# Substitutions in a nanobody against a Francisella acyl-CoA thioesterase

The target, an acyl-CoA thioesterase from Francisella: MYSKKVNIDPKHIDCQNILDNIHYPYYYELVRHEHFAGFGKTVEELTEQGINAVLLDEHIKFKKPITAGEVEITNKFTRLSKVKFVADQEIKVDGKVVSTNRCEITCIPAQGGRPFFPEYLESFIEY

The starting binder, a 117-residue nanobody: QVQLVESGGGLVQSGDSLRLSCTASGRTLRPFGMGWYRQAPGKRRELVADILILGTERYADSVKGRFTISRDNTKDTVYLQMNSLKPEDTAVYYCNAFYLSRWQSYWGKGTQVTVSS

The two are predicted to dock like this:
């Protein structure tokens, strides 16, 4: 299970002293993109090569509030179909899950065309 | 706009070490990734190493075990420690910084590293 420790930026904490819901996608994205980059190419490098990684949907659940401090964010990629994969993510505080996220993702040629799954990802993102 | 200020290049002998540094300034958002590319005469610019905001490091195969990248997020500064330099490492080294929210990358002016035998 891929996992990173992340410090919550105090500017993202609201007047109720908790992480504002609008910033959860940012923290999930940091960890998801960092995990993905470890497969050899960043999302930016794929775009330069004419391949757009496209987020099709994202479903965040807010289970417990997050105060300032350090959290743990996990990410697991799983291949869903010939053309789609998913990211399942959790935010943990003191080992307890306080939020979850599920994203569906595909790749599309930048000049247009059908969704596809890049071959180099087959050894990293499995069914 | 983002400015990248590089330092640490020079002329060294085979087997020597150099340390490059690069500082990004001009934006309040921290770069998602910072690193180094190099270009030798007649060759394409290639990734040498980069480091992401959460600490994931990437290295070109040709430098693994010899070069070490690190980052000081409080100063938006990236360092490349280059050990056991070879004549094949001779190139102009360009600092690169990129951001998630705009998918923009920025480049330094480059610093020459020359390794003689």
């Amino acid at each position: 299970m891929y996992s990173k420790k992340v410090n919550i930026d105090p500017k993202h904490i609201d007047c109720q002293n908790i992480l504002d819901n609008i910033h959860y996608p940012y923290y999930y994205e940091l960890v998801r993109h960092e995990h993905f980059a470890g497969f050899g190419k960043t999302v930016e490098e794929l775009t330069e090569q004419g391949i757009n990684a496209v987020l099709l949907d994202e479903h965040i659940k807010f289970k417990k509030p997050i105060t300032a401090g350090e959290v743990e964010i996990t990410n697991k990629f799983t291949r869903l179909s010939k053309v789609k994969f998913v990211a399942d993510q959790e935010i943990k505080v003191d080992g307890k899950v306080v939020s979850t996220n599920r994203c569906e993702i595909t790749c599309i040629p930048a000049q247009g065309g059908r969704p596809f799954f890049p071959e180099y990802l087959e050894s990293f993102i499995e069914y | 706009q983002v400015q990248l200020v590089e330092s640490g290049g020079g002329l060294v002998q085979s087997g020597d070490s150099l340390r490059l540094s690069c500082t990004a300034s001009g934006r309040t958002l921290r770069p998602f990734g910072m690193g180094w590319y190099r270009q030798a005469p007649g060759k394409r610019r290639e990734l040498v190493a980069d480091i992401l905001i959460l600490g994931t490091e990437r290295y070109a195969d040709s430098v693994k075990g010899r070069f070490t990248i690190s980052r000081d997020n409080t100063k938006d500064t990236v360092y490349l420690q280059m050990n056991s330099l070879k004549p094949e490492d001779t190139a102009v080294y360009y600092c690169n910084a990129f951001y998630l929210s705009r998918w923009q990358s920025y480049w330094g002016k480059g610093t020459q590293v020359t390794v003689s035998s």

The site centred on a target helix bearing Glu29, Leu30, Val31, His33 and Glu34. From the binder's CDR2, Leu54 lay between this helix and target strand residues Lys4 and Val6, while Leu52 and Thr56 met target Glu34 and Arg58 paired with target Glu45. Phe32 of CDR1 and Leu100 of CDR3 rested on the same helix, and binder Phe98 lay against target Glu44.

Numbering runs sequentially along each chain, not by an antibody scheme, and residues belong to the binder unless assigned to the target. All structures and binding effects here were computed, and none was measured.

Step 1. With L54N, the predicted hold on the target was looser than that of the starting design. Leu54 had nestled against target Lys4, Val6, Leu30, Val31 and Glu34, its backbone hydrogen-bonded to the lysine and glutamate. The variant could not be placed reliably, probably because a polar amide suited this largely nonpolar patch poorly.

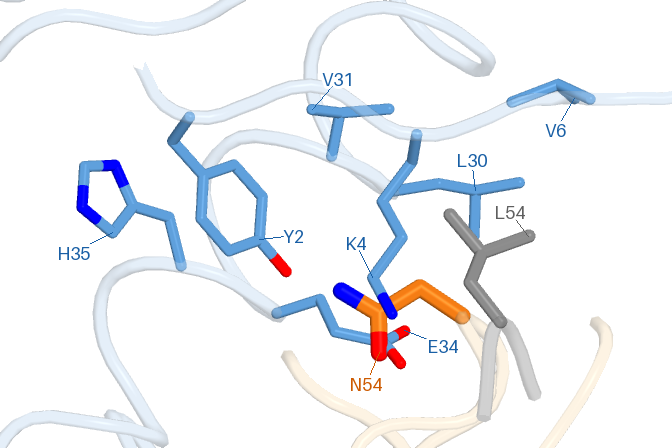
L54N is overlaid on the earlier pose, with the old side chain gray, the new one orange and target residues, including Lys4, Val6 and Glu34, blue. Throughout, dashed lines are the polar contacts of just the one model drawn; a bond that most other predictions lack is treated as absent in the text.

Step 2. For F32L, the computed verdict was impaired binding. The CDR1 ring had covered target Leu30, His33 and Glu34, and with leucine no dependable binding mode emerged. A broad, flat face may have fitted this side of the helix better than a branched one, and Phe32 stayed.

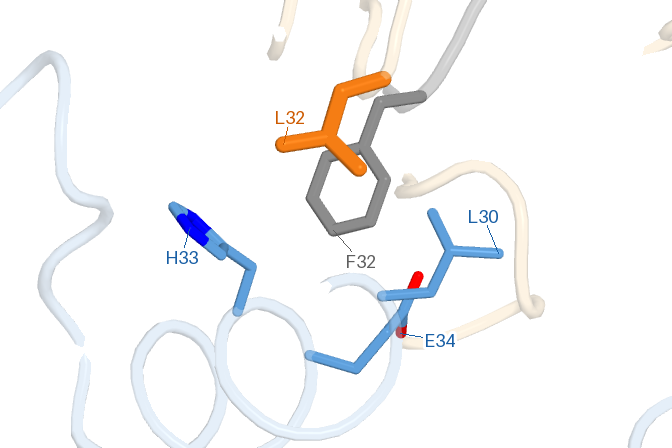
F32L is shown beside target Leu30, His33 and Glu34.

Step 3. Modelled with the target, the Y99F variant seemed about the same as a binder. Tyr99 in CDR3 had only grazed target Glu44, and phenylalanine made no persistent contact. The hydroxyl apparently contributed little, and the substitution was not kept.

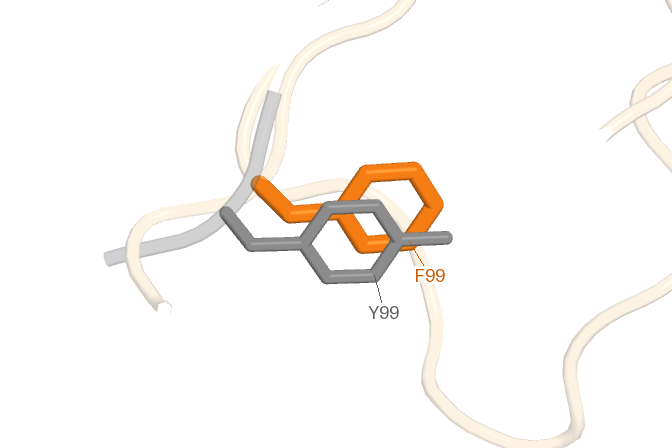
Y99F is shown with no target residue near enough to draw.

Step 4. Carrying F32I and L54Y, the binder was predicted to attach less firmly. Phe32 and Leu54 had both leaned on target Leu30 and Glu34, but their replacements had no well-defined position. This step alone could not apportion the loss, and both were dropped.

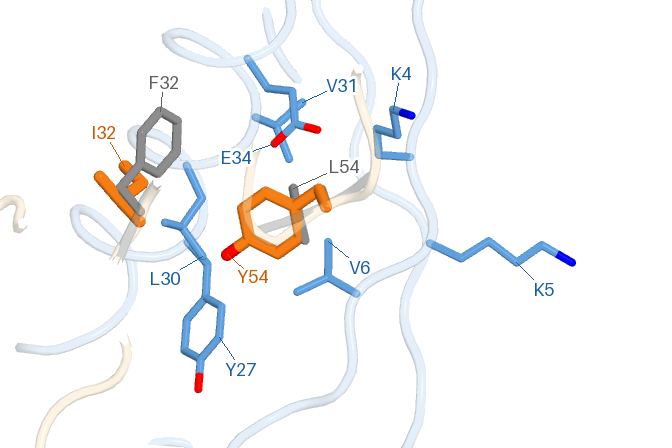
F32I and L54Y are overlaid on the earlier pose, near target Val6, Leu30, Val31 and Glu34.

Step 5. When the binder took on L54Y alone, the result was a predicted loss of binding. Leucine's fit between the target's strand and helix gave way to an uncertain pose, so tyrosine was harmful by itself. One plausible cost was burying its hydroxyl near target Val6 and Val31 without a hydrogen-bond partner.

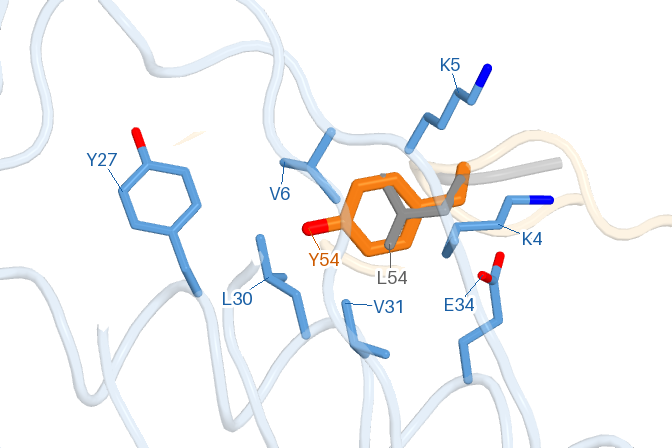
L54Y is shown among target Lys4, Val6, Tyr27, Leu30 and Val31.

Step 6. With L52S and L100I present, the modelled hold loosened. Leu52 had lain against target Glu34, and Leu100 against target Glu29 and His33, whereas the variant found no settled placement. Serine's smaller nonpolar surface or isoleucine's different branching could have been responsible. The starting sequence remained the working design.

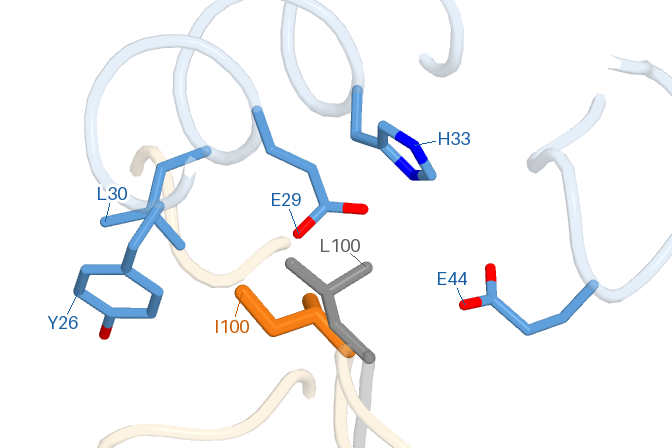
L100I is overlaid on the earlier pose, near target Glu29, Leu30 and His33.

Step 7. I53L with W103R gave a firmer predicted hold than the working design. Leu53 kept isoleucine's light contact with target Leu30 and Glu34 and also reached target Tyr26. Trp103 had skimmed target Thr47, while arginine brushed target His33, Val43 and Glu44 as well. A positive charge may have suited this acidic surface, but such faint contacts explained little. Both substitutions were carried forward.

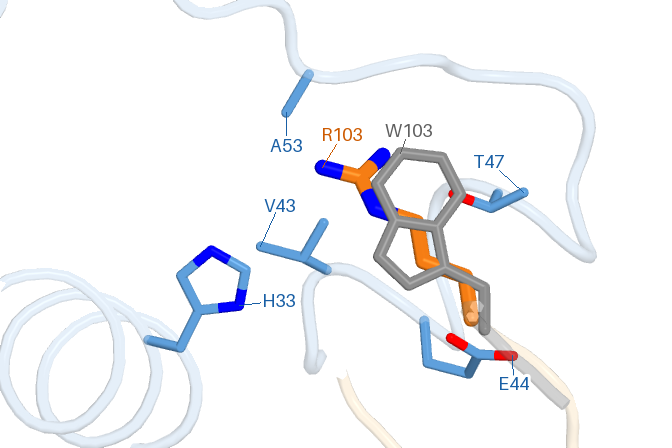
W103R is shown with target His33, Val43, Glu44 and Thr47.

Step 8. Introducing L52A and T56N severely impaired predicted binding. Both original side chains had pressed against target Glu34, and Thr56 had hydrogen-bonded to target Tyr2. The variant lacked a reliable pose and was discarded. Less nonpolar cover around the glutamate or altered hydrogen-bond geometry might have been the cause.

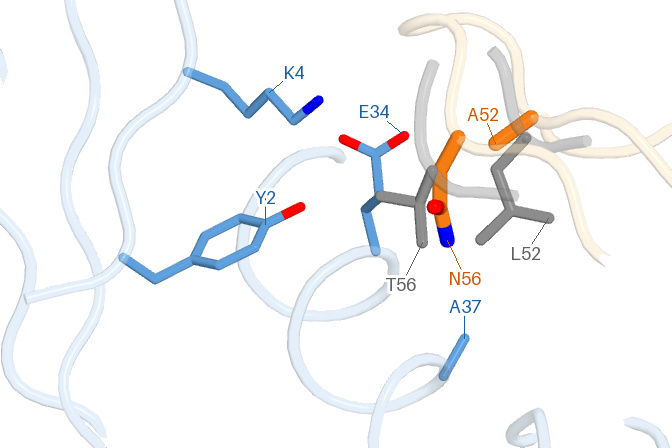
L52A and T56N are shown with target Tyr2, Lys4, Glu34 and Ala37.

Step 9. The variant with L54T and R103S was modelled as a far weaker binder. Neither Leu54's seat beside target Val6 and Val31 nor Arg103's glancing contacts around target Glu44 had a trustworthy counterpart. The pair gave up both hydrophobic bulk and a positive charge, either of which could have mattered, and was rejected.

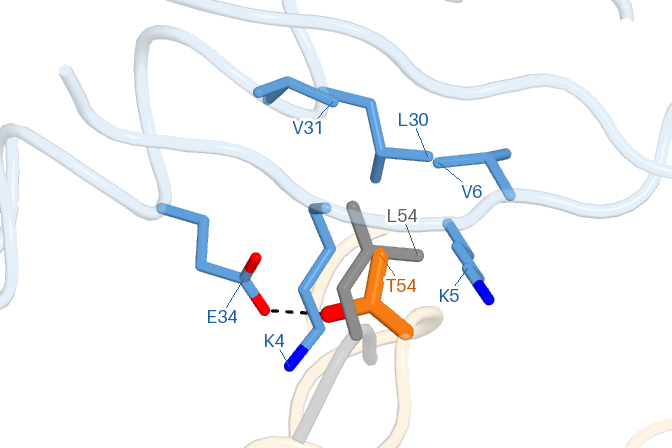
L54T is shown among target Lys4, Val6, Leu30, Val31 and Glu34.

Step 10. Bearing L52F and R103K, the binder was expected to attach more firmly. Leu52 had met only target Glu34, but phenylalanine extended to target Ala37 and Thr42. Lys103 retained just a light touch on target Glu44. The ring's wider coverage was the likelier source of the gain, though it was not tested alone. Both entered the working design.

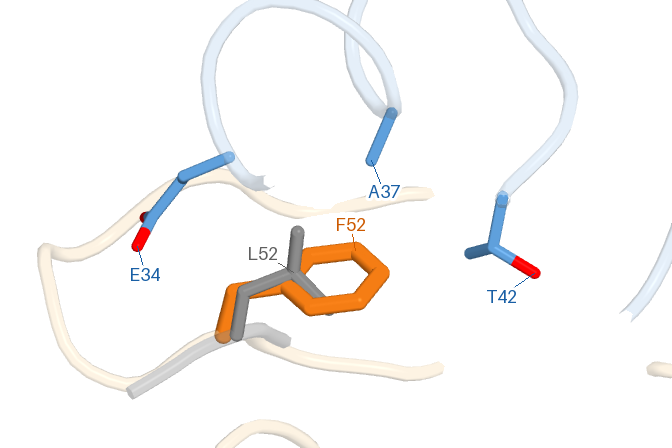
L52F is shown against target Glu34, Ala37 and Thr42.

Step 11. Taking on L54I and L100F brought a large predicted loss of binding. Leu54 had bridged the target's strand and helix, and Leu100 had rested on target Glu29, Leu30 and His33. The new complex was poorly defined, perhaps because of branching near the backbone at 54 or extra bulk at 100. Both leucines stayed.

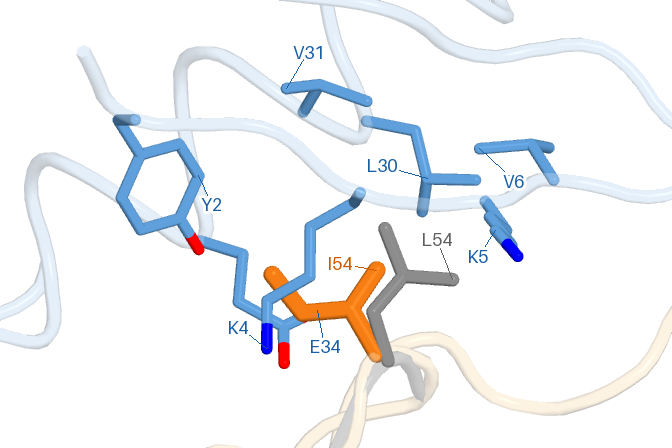
L54I is overlaid on the earlier pose, near target Lys4, Val6, Val31 and Glu34.

Step 12. With L53F and F98L in place, the computed hold was essentially unchanged. Residue 53 still lay on target Leu30 and residue 98 on target Glu44, while Lys103 gained contact with target Val43. Both positions seemed to accept either hydrophobic side chain, although opposing effects could have cancelled. Neither substitution was adopted.

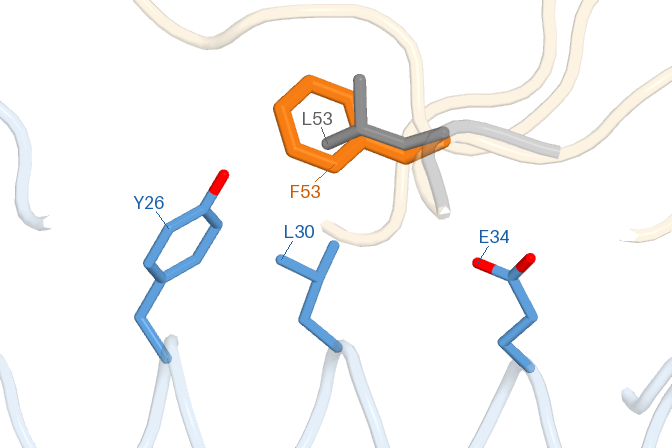
L53F is shown beside target Tyr26, Leu30 and Glu34.

Step 13. Against the working design, F52I with R58Y had a far looser predicted hold. Phe52 had spanned target Glu34, Ala37 and Thr42, and Arg58 had formed a salt bridge with target Glu45 and a hydrogen bond to the backbone of target Gly40. No convincing pose remained, and the pair was dropped. Tyrosine's lack of charge and isoleucine's shorter reach were both plausible causes.

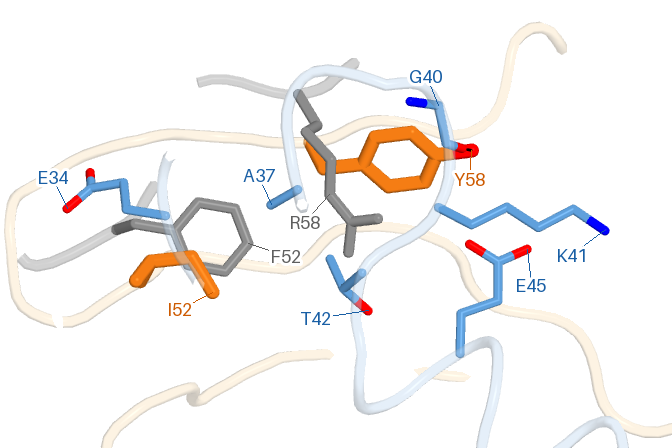
F52I and R58Y are shown with target Glu34, Ala37, Gly40, Thr42 and Glu45.

Step 14. For R30S with K103R, the computed verdict was improved binding. Binder position 30 made no lasting contact as either arginine or serine, but nearby Thr28 now settled against target Lys11. Lys103 had grazed target Glu44, and arginine also approached target Glu29. Either a shift in CDR1 or the broader guanidinium group might have helped, and both substitutions were kept.

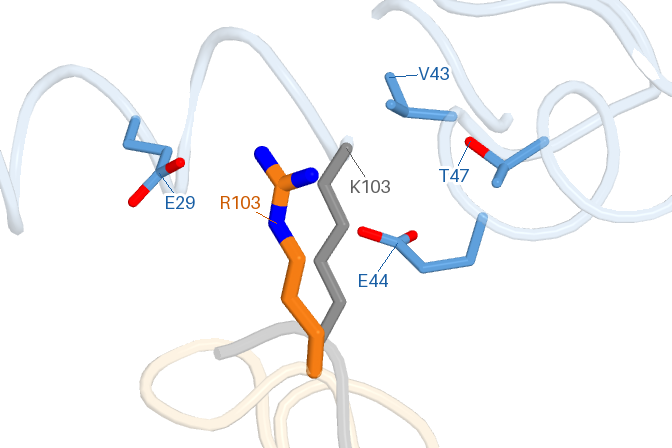
K103R is shown with target Glu29, Val43, Glu44 and Thr47.

Step 15. In the model, the variant with F52W and L54A appeared a much weaker binder. Phe52 had fitted against target Glu34, Ala37 and Thr42, and Leu54 against the patch around target Val6, but the variant could not be positioned with any certainty. Alanine probably left that patch underfilled, and tryptophan may have crowded its own site. Neither was retained.

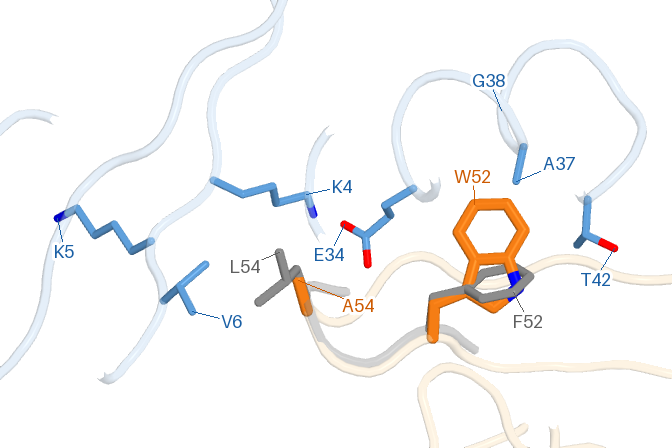
F52W and L54A are shown with target Lys4, Val6, Glu34, Ala37 and Thr42.

Step 16. Carrying L54F, the binder was predicted to attach more firmly. Phenylalanine preserved the backbone hydrogen bonds to target Lys4 and Glu34 and all of leucine's packing, and it recovered a contact with target Leu30 that had lapsed. The backbone of Leu53 also gained a hydrogen bond to target Glu34. The ring presumably filled the space better, suggesting that tyrosine's earlier difficulty lay in its hydroxyl, though that was in a different background. L54F joined the working design.

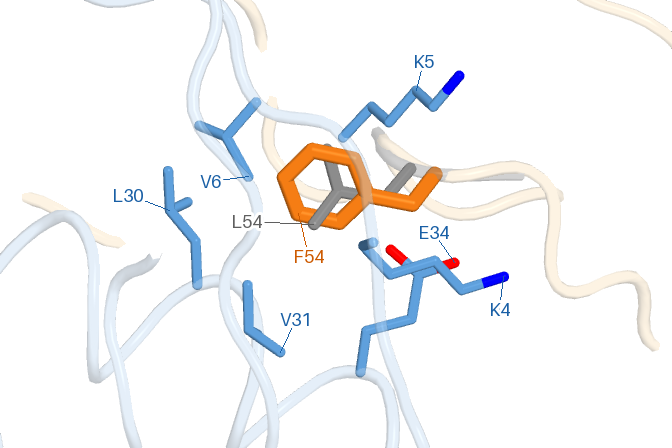
L54F is shown among target Lys4, Val6, Leu30, Val31 and Glu34.

Step 17. Adding T56D and L100T resulted in a large loss of predicted binding. Thr56 had hydrogen-bonded to target Glu34 through both side chain and backbone. Aspartate kept the backbone bond and packing, and gained a hydrogen bond to target Tyr2 and a salt bridge with target Lys4, but it set a negative charge beside target Glu34. Thr100 merely skimmed target Glu29, Leu30 and His33, where leucine had sat snugly, and grazed target Glu44. Repulsion, lost packing or both apparently outweighed the new bonds, and the pair was rejected.

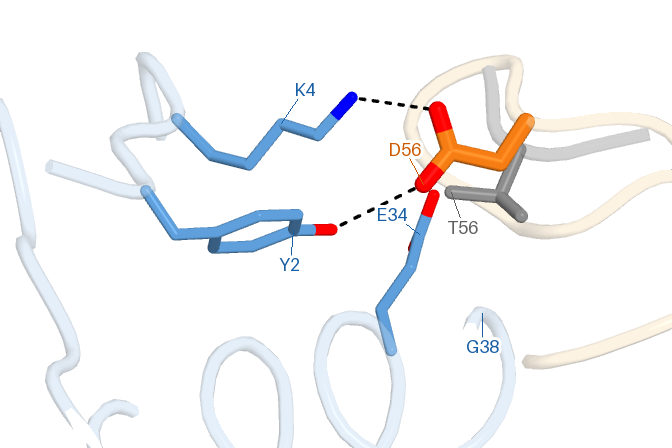
T56D is shown with target Tyr2, Lys4, Glu34 and Gly38.

The best design was the one reached in step 16, differing from the start by R30S, L52F, I53L, L54F and W103R. It was predicted to bind far better than the starting nanobody, with a confidently modelled interface.

Its sequence: QVQLVESGGGLVQSGDSLRLSCTASGRTLSPFGMGWYRQAPGKRRELVADIFLFGTERYADSVKGRFTISRDNTKDTVYLQMNSLKPEDTAVYYCNAFYLSRRQSYWGKGTQVTVSS

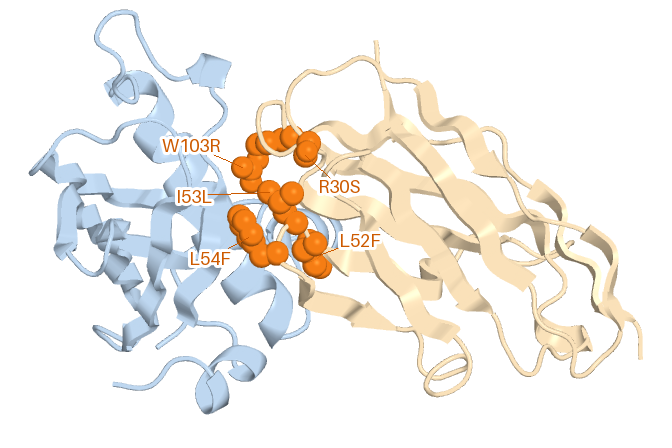
The whole final complex is shown with the target pale blue, the binder pale orange and the side chains that differ from the start as orange spheres.

Against this target, the predictions favored a CDR2 wrapped around target Glu34, with backbone hydrogen bonds from binder residues 53 to 56. The clearest preference was for phenylalanine at 54, between the target's strand and helix. The best model also had phenylalanine at 32 and 52, leucine at 100 and neutral threonine at 56, although the last three were varied only in paired substitutions. Around this core, Arg58 formed a salt bridge with target Glu45, Arg103 did so with target Glu29 and Glu44, and Thr28 hydrogen-bonded to target Lys11. Positions 53, 98 and 99 seemed tolerant of the hydrophobic exchanges tried.

The predictions disfavored polar side chains at 54 and loss of the ring at 32. On the weaker evidence of pairs, they also argued against small or beta-branched residues at 52 and 54, replacing Leu100 or Arg58, and placing an acid at 56 beside target Glu34.